The target was a bacterial nucleotidyltransferase domain-containing protein.

Target sequence: MATIPNKIKNIIFEFINELEKNNIPIDEIFLFGSYAKGNYTPESDIDLLIVSPIFQGDIIEDKKKIRKYILKISSYLEIIPCSRKEFQKKNPFIKEITKKGLKITPSNTTFQ

Starting nanobody, numbered sequentially rather than by an antibody scheme: EVQLVESGGGLVQAGGSLRLSCVASGITVSLALLAWYRQPPGNERDWVATIFERRRYYADSVKGRFTVSRDNAKNTLYLQMNSLEPEDTATYYCWDRSSDIWGQGTLVTVSS

Modelled complex:
Amino acid sequence: MATIPNKIKNIIFEFINELEKNNIPIDEIFLFGSYAKGNYTPESDIDLLIVSPIFQGDIIEDKKKIRKYILKISSYLEIIPCSRKEFQKKNPFIKEITKKGLKITPSNTTFQ
Amino acid sequence: EVQLVESGGGLVQAGGSLRLSCVASGITVSLALLAWYRQPPGNERDWVATIFERRRYYADSVKGRFTVSRDNAKNTLYLQMNSLEPEDTATYYCWDRSSDIWGQGTLVTVSS
């Protein structure tokens, strides 16, 4: 299992708190990409899939809803928004992330 | 309406290279989340690669050998496939996340 640096965990935690503080509901969060695989570098992006009822499936418009919080917390955050409908559909892209990514539990920042 | 048309498949010997194209209409390739999938004979579709903004994601089985790219002027998505192996034999499809539309597919056969 990959060990996530504390600095990266803190950035993710701060981002989650910023969303919650601004009443943005979070159903699920998955860390994927190099940090989930353990092959990251200092320049690696933090790739997150975020499932929320505020997302409607238009990735450009959905990302606009959270862009200011991304910019406030870290330019290394790369967020792929995902609607509840898309998450339930389980297309191969979502399946791959949920199978090989690390699920984040916001209340205790546990990575599974 | 969204249409995706793949081309460039064919027969190639192991170790060889092939470039696939996916010409899009009804979407702007530079703004879309687009992906390549493949369906090996007798199997389900597998994710290959995704492109969104500056990010490119690859399945572990193809990382280092395949490169996803686009030409915004031609509104075309590409998949450059190098060091091909018989296990890469499949019908390759492009997919647009926002519309959930698939192309018709292009067959790639890699002989040993």
């Amino acid at each position: 299992m990959a060990t996530i640096p504390n600095k990266i965990k803190n950035i993710i935690f701060e981002f989650i708190n910023e969303l919650e503080k601004n009443n943005i509901p979070i159903d699920e969060i998955f860390l994927f990409g190099s940090y989930a695989k353990g092959n990251y570098t200092p320049e690696s992006d933090i790739d997150l899939l975020i499932v929320s009822p505020i997302f409607q499936g238009d990735i450009i418009e959905d990302k606009k809803k959270i862009r200011k919080y991304i910019l406030k917390i870290s330019s290394y955050l790369e967020i792929i928004p995902c609607s509840r409908k898309e998450f339930q559909k389980k297309n191969p892209f979502i399946k791959e992330i949920t199978k090989k990514g690390l699920k984040i539990t916001p209340s205790n920042t546990t990575f599974q | 309406e969204v249409q995706l048309v793949e081309s460039g498949g064919g027969l190639v010997q192991a170790g060889g290279s092939l470039r696939l194209s996916c010409v899009a209409s009804g979407i702007t390739v530079s703004l879309a989340l687009l992906a390549w999938y493949r369906q090996p004979p007798g199997n389900e579709r597998d994710w290959v690669a995704t492109i969104f903004e500056r990010r490119r994601y690859y399945a572990d089985s193809v990382k280092g050998r395949f490169t996803v790219s686009r030409d915004n002027a031609k509104n075309t998505l590409y998949l450059q496939m190098n060091s091909l192996e018989p296990e890469d034999t499949a019908t390759y499809y492009c997919w647009d996340r926002s519309s959930d539309i698939w192309g018709q597919g292009t067959l790639v056969t890699v002989s040993s």

All structures and binding outcomes here were computed, and none came from experiment.

## Design 1: position 55

Swapping R to Y at position 55 in CDR2 was predicted to weaken binding greatly. The arginine had formed salt bridges with target D45 and D47, whereas the variant could not be docked reliably. A bulky, neutral ring may suit that acidic patch poorly.

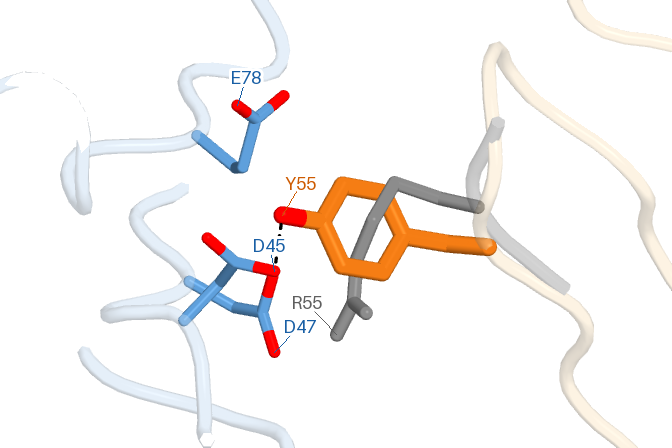
R to Y at 55 near target D45, D47 and E78, with the old side chain gray, the new orange and target residues blue. Only one of the repeated predictions is pictured each time, with dashes for its possible hydrogen bonds; the discussion ignores those that don't recur across predictions.

## Design 2: position 57

With Y to W at position 57 in CDR2, the modelled interaction got much stronger, making this the incumbent. Both residues lay against target F32 and hydrogen-bonded to D47, but the larger indole probably filled the site better. Binder R97 also gained contact with target F93.

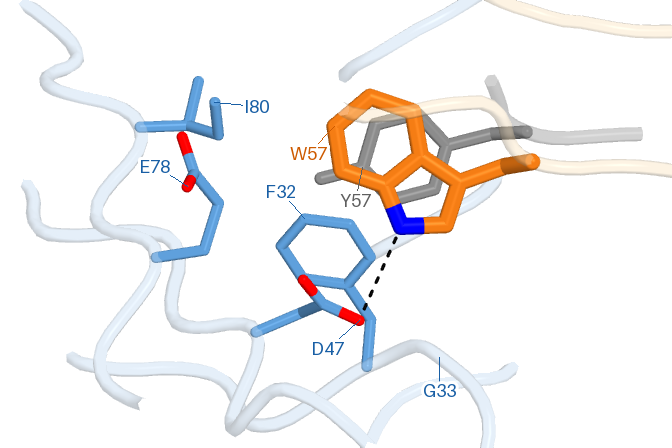
Y to W at 57 near target F32, D47 and I80.

## Design 3: position 52

F to Y at position 52 in CDR2 was expected to reduce affinity sharply and was dropped. Either ring touched target I59 and I80. Binder R97 lost target F93 while binder Y37 gained a hydrogen bond to its backbone, leaving no clear explanation.

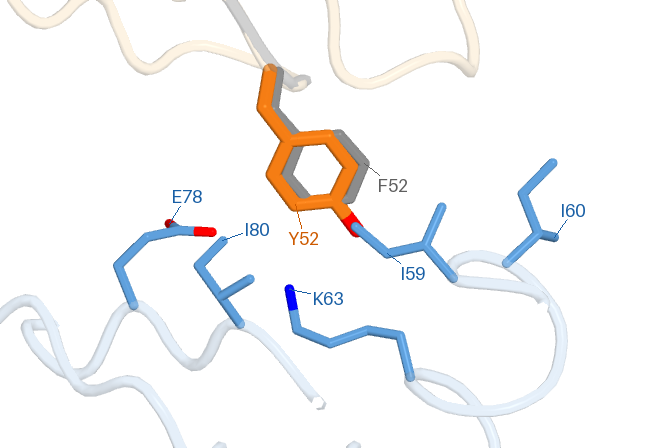
F to Y at 52 near target I59 and I80.

## Design 4: position 97

R to W at position 97 in CDR3 was predicted to stabilize the complex and was carried forward. Arginine had bonded to target E86 and the P81 backbone. Tryptophan hydrogen-bonded to E86 while nestling among target I59, I80, C82, N91, F93 and I94, so nonpolar burial probably outweighed the lost salt bridge.

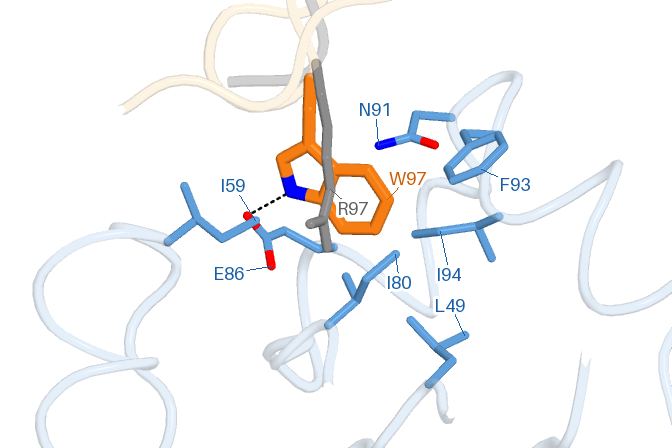
R to W at 97 near target I59, I80, E86 and F93.

## Design 5: positions 33, 50 and 55

Together, L to F at position 33, T to Q at 50 and R to N at 55 were predicted to weaken binding substantially. Binder F33 and Q50 both touched target F93, which binder W47 lost, perhaps through crowding. Binder N55 hydrogen-bonded to target E78 but gave up the salt bridges. No swap could be singled out.

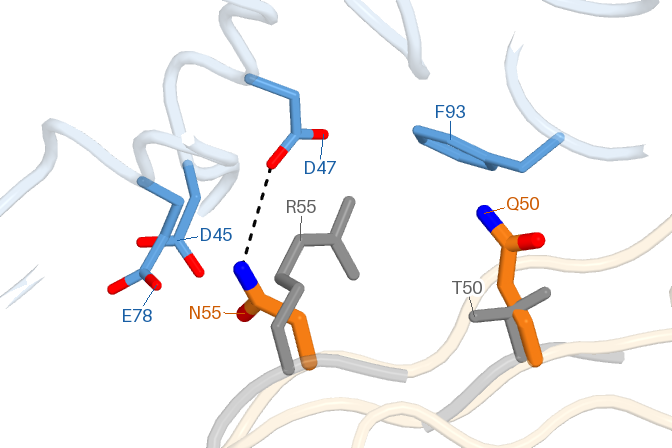
R to N at 55 and T to Q at 50 near target D45, D47, E78 and F93.

## Design 6: position 33

The modelled interaction got far weaker with L to Q at position 33 in CDR1. Leucine had rested against target I59 and I80, and the variant found no dependable binding position. A polar amide was probably a poor partner for those isoleucines.

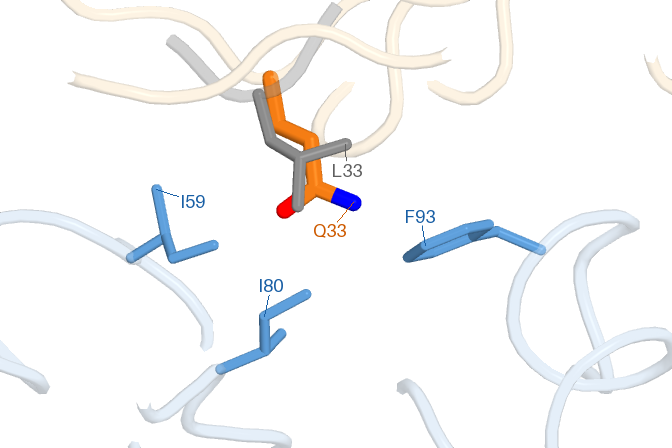
L to Q at 33 near target I59, I80 and F93.

## Design 7: positions 33, 52 and 53

L to I at position 33, F to L at 52 and E to R at 53 were jointly expected to reduce affinity markedly. Binder I33 kept leucine's partners, but L52 lost target I59. The charge reversal at 53 removed salt bridges to target K63 and R67. Either loss could have contributed.

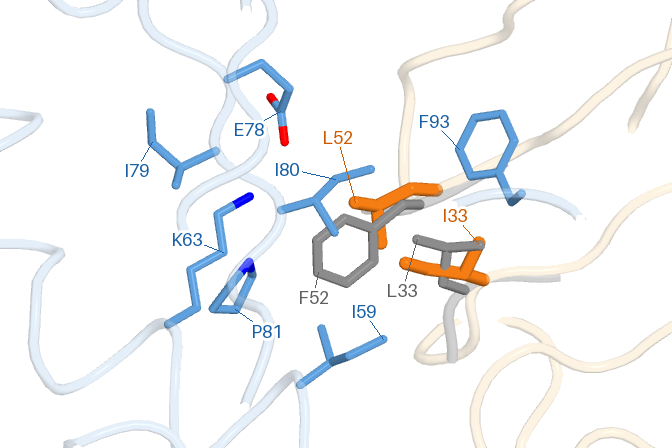
L to I at 33 and F to L at 52 near target I59, K63 and I80.

## Design 8: positions 52, 53 and 57

Combining F to H at position 52, E to Y at 53 and W to I at 57 was predicted to destabilize the complex severely. No trustworthy arrangement emerged. The swaps altered the ring against target I59, the charge facing K63 and R67, and the indole bonded to D47, so their effects were inseparable.

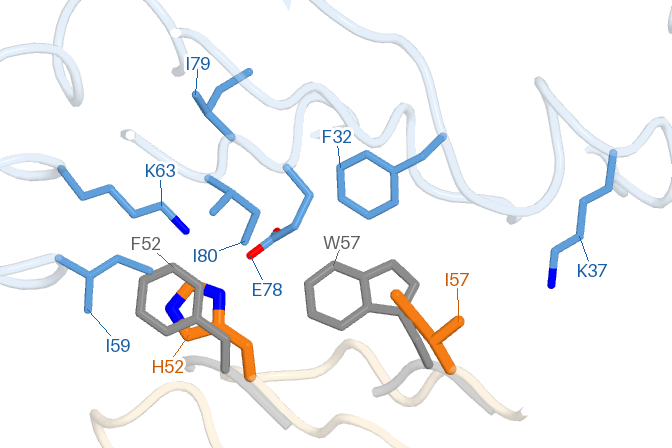
W to I at 57 and F to H at 52 near target F32, I59 and K63.

## Design 9: positions 28, 52 and 98

T to I at position 28, F to Y at 52 and S to N at 98 were expected to enhance affinity, and all passed into the incumbent. Binder position 28 stayed out of steady contact, while Y52 added target I80. In CDR3, serine had only grazed target I59, but N98 hydrogen-bonded to its backbone and to target D58.

Those bonds offered a plausible explanation, although N98 was not introduced alone. Y52 had fared badly in design 3, so either its companions compensated or its effect depended on the surroundings, which now included binder W97.

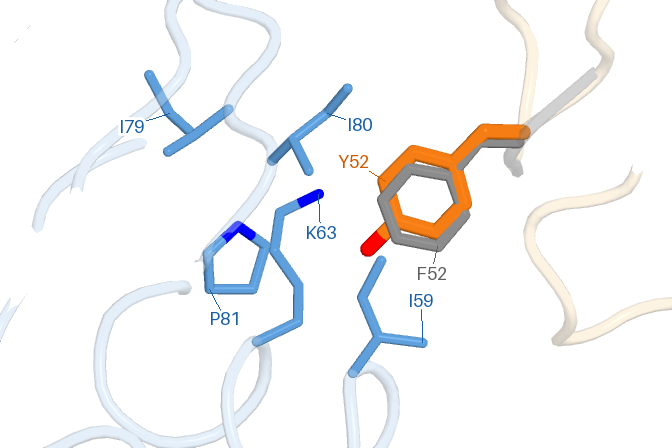
F to Y at 52 near target I59, K63 and I80.

## Design 10: position 50

T to D at position 50 was predicted to weaken binding greatly. Aspartate still touched target F93, but binder W47 lost target F93 and E96. Partly burying a charge beside an aromatic ring was probably costly.

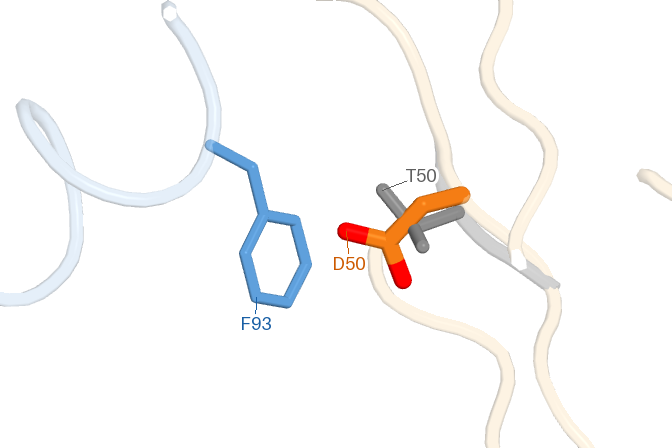
T to D at 50 near target F93.

## Design 11: position 98

After N to H at position 98, the modelled interaction got weaker. Histidine bonded to the target G57 backbone in place of asparagine's bonds to D58 and I59, apparently an unequal trade. Binder D100 also lost its salt bridge to target K89.

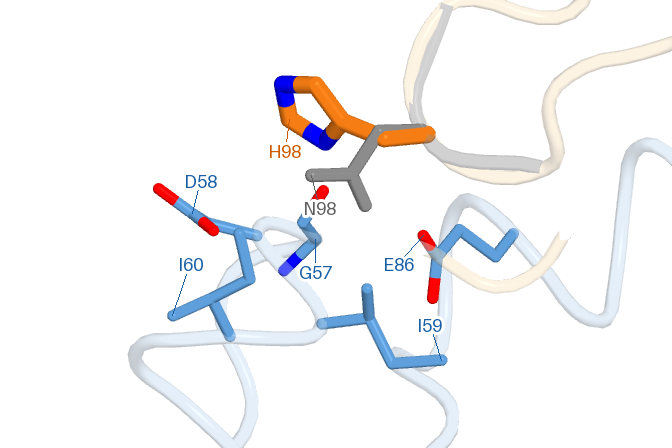
N to H at 98 near target G57, D58 and I59.

## Design 12: positions 53, 55 and 58

E to D at position 53, R to G at 55 and Y to D at 58 left predicted affinity about unchanged, so the incumbent stayed. Binder D53 kept target K63 but lost R67, and G55 formed no salt bridges. New backbone-mediated bonds, from binder R54 to target L77 and E78 and from binder D58 to target K37, may have compensated. R55 was thus dispensable in this combination.

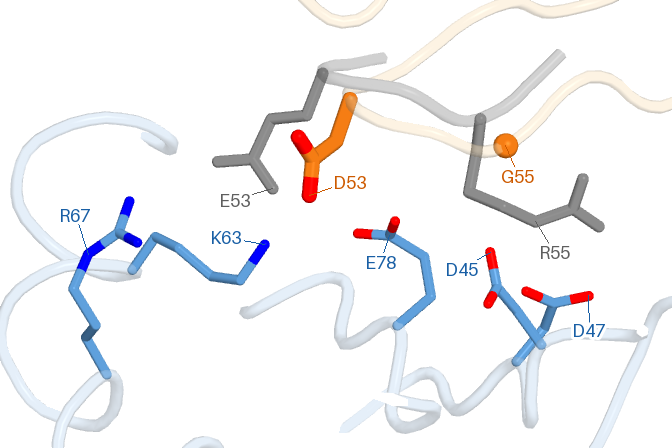
E to D at 53 and R to G at 55 near target D45, D47, K63 and R67.

## Design 13: positions 31, 53 and 57

A large loss of affinity was expected from L to G at position 31, E to V at 53 and W to S at 57. Glycine scarcely reached target I60, valine lost the salt bridges to K63 and R67, and serine abandoned F32, D47 and F93. The losses probably added up.

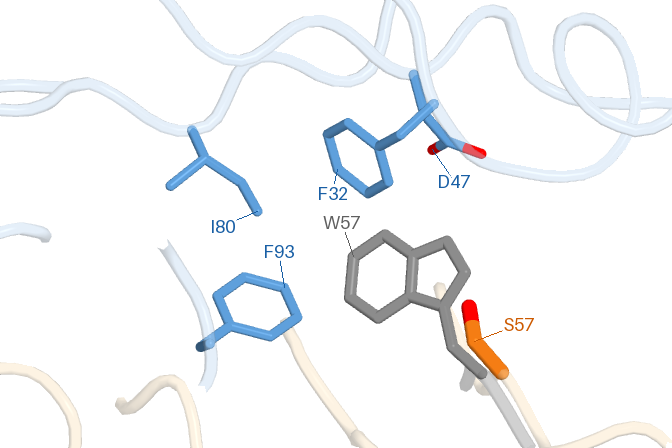
W to S at 57 near target F32, D47 and F93.

## Design 14: position 98

N to Y at position 98 was predicted to destabilize the complex considerably. Tyrosine leaned on target G57 and D58 without asparagine's hydrogen bonds. As with histidine, a ring seemed to fit worse than a compact amide.

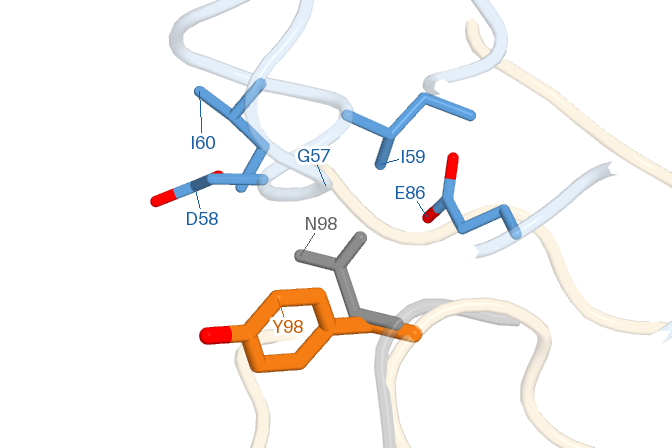
N to Y at 98 near target G57, D58 and I59.

## Design 15: positions 31, 52 and 55

With L to F at position 31, Y to L at 52 and R to M at 55, the modelled interaction got much weaker. Binder F31 retained target I60, but L52 lost I80. Methionine kept arginine's contact with target D45 and E78 without its salt bridges. Reduced packing and lost charge may both have mattered.

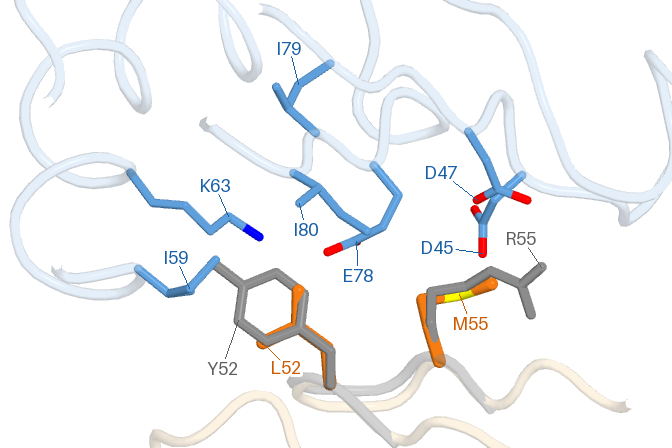
R to M at 55 and Y to L at 52 near target D45, D47, I59 and I80.

## Design 16: position 33

L to Y at position 33 was expected to reduce affinity steeply. Of leucine's target partners I59, I80 and F93, tyrosine kept only I59. Binder L31 and Y52 also lost their isoleucine contacts, suggesting that the ring pried this nonpolar cluster apart.

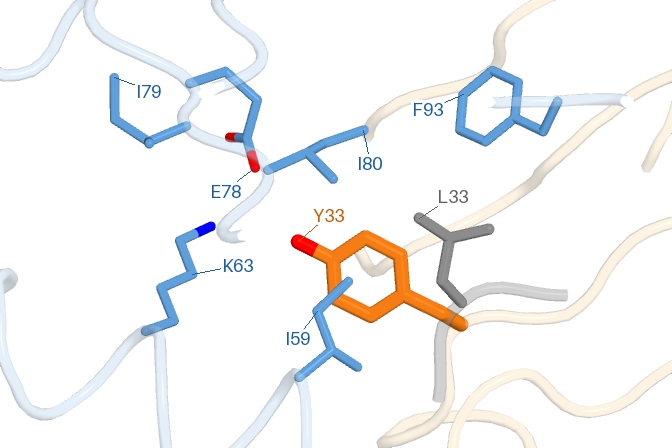
L to Y at 33 near target I59, I80 and F93.

## Design 17: positions 31, 50 and 52

L to I at position 31, T to V at 50 and Y to W at 52 were predicted to leave binding much the same and were not kept. Binder I31 and V50 preserved contact with target I60 and F93, respectively. Binder W52 additionally reached target K63 and P81, but binder L33 lost I80, so gains and losses may have cancelled.

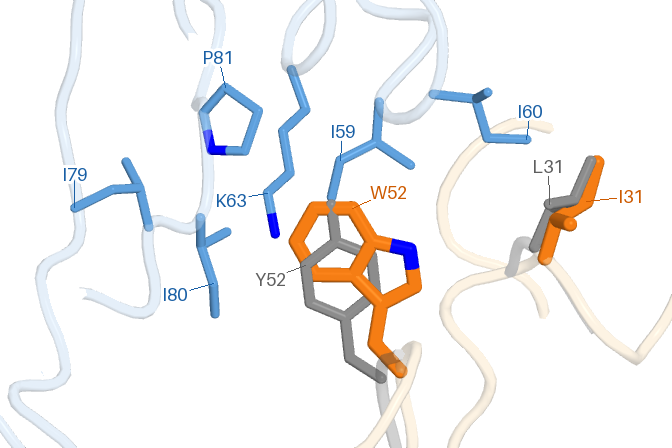
Y to W at 52 and L to I at 31 near target I59, I60, K63 and I80.

## Design 18: position 97

W to R at position 97 was predicted to weaken binding. Arginine recovered its bonds to target E86 and the P81 backbone but surrendered the broad nonpolar contact, supporting the reading of design 4.

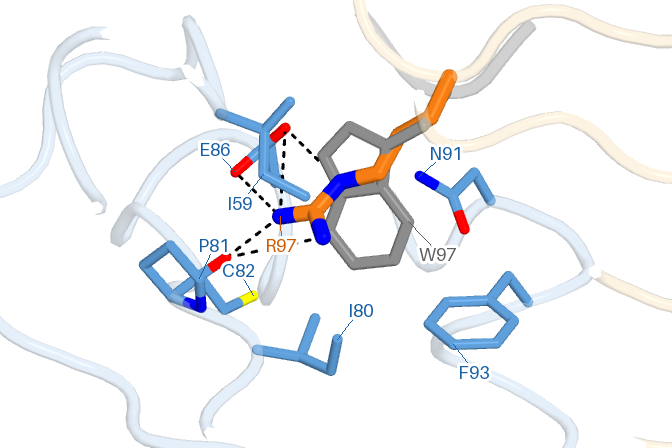
W to R at 97 near target I80, P81, E86 and F93.

## Design 19: position 31

The modelled interaction held roughly steady with L to W at position 31, and the incumbent remained. Both side chains touched only target I60, so the extra bulk apparently found nothing more to grip.

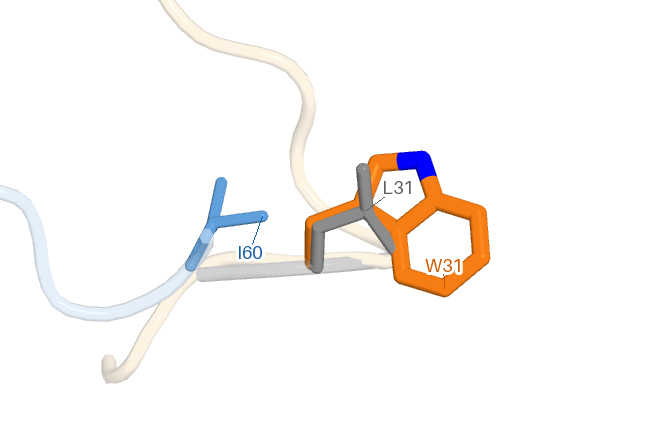
L to W at 31 near target I60.

## What the predictions favored

Design 9 was the best overall, carrying I28, Y52, W57, W97 and N98, and was predicted to bind far more strongly than the starting nanobody.

Final sequence: EVQLVESGGGLVQAGGSLRLSCVASGIIVSLALLAWYRQPPGNERDWVATIYERRRWYADSVKGRFTVSRDNAKNTLYLQMNSLEPEDTATYYCWDWNSDIWGQGTLVTVSS

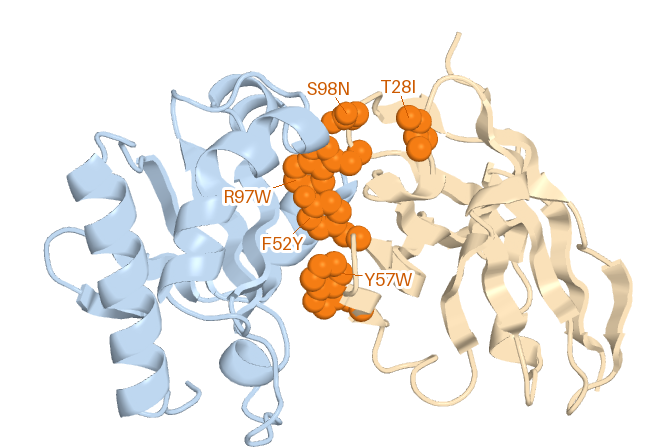
The final complex, with the target pale blue, the binder pale orange and side chains differing from the start as orange spheres.

The predictions favored covering target I59, I80 and F93 with well-fitted nonpolar side chains. The clearest gains came from tryptophan at binder position 97 and at 57, each combining packing with a hydrogen bond to a target acid. Position 33 did best with leucine, 50 with a small uncharged residue and 52 with a large aromatic, though the choice of ring seemed to depend on context. Position 31 tolerated extra bulk, and framework Y37 and W47 supported the interface around target P92 and F93.

Among polar contacts, the models favored asparagine at binder 98 for target D58 and the I59 backbone, and an acid at 53 facing target K63. Binder R54 and R55 complemented the acidic patch of target D45, D47 and E78, although R55 was replaceable in one combination.

The predictions argued against glutamine or tyrosine at 33, aspartate at 50, tyrosine at 55 and rings at 98. Less certainly, since these swaps came only in groups, they also disfavored shrinking 52 or 57 and removing the acid at 53.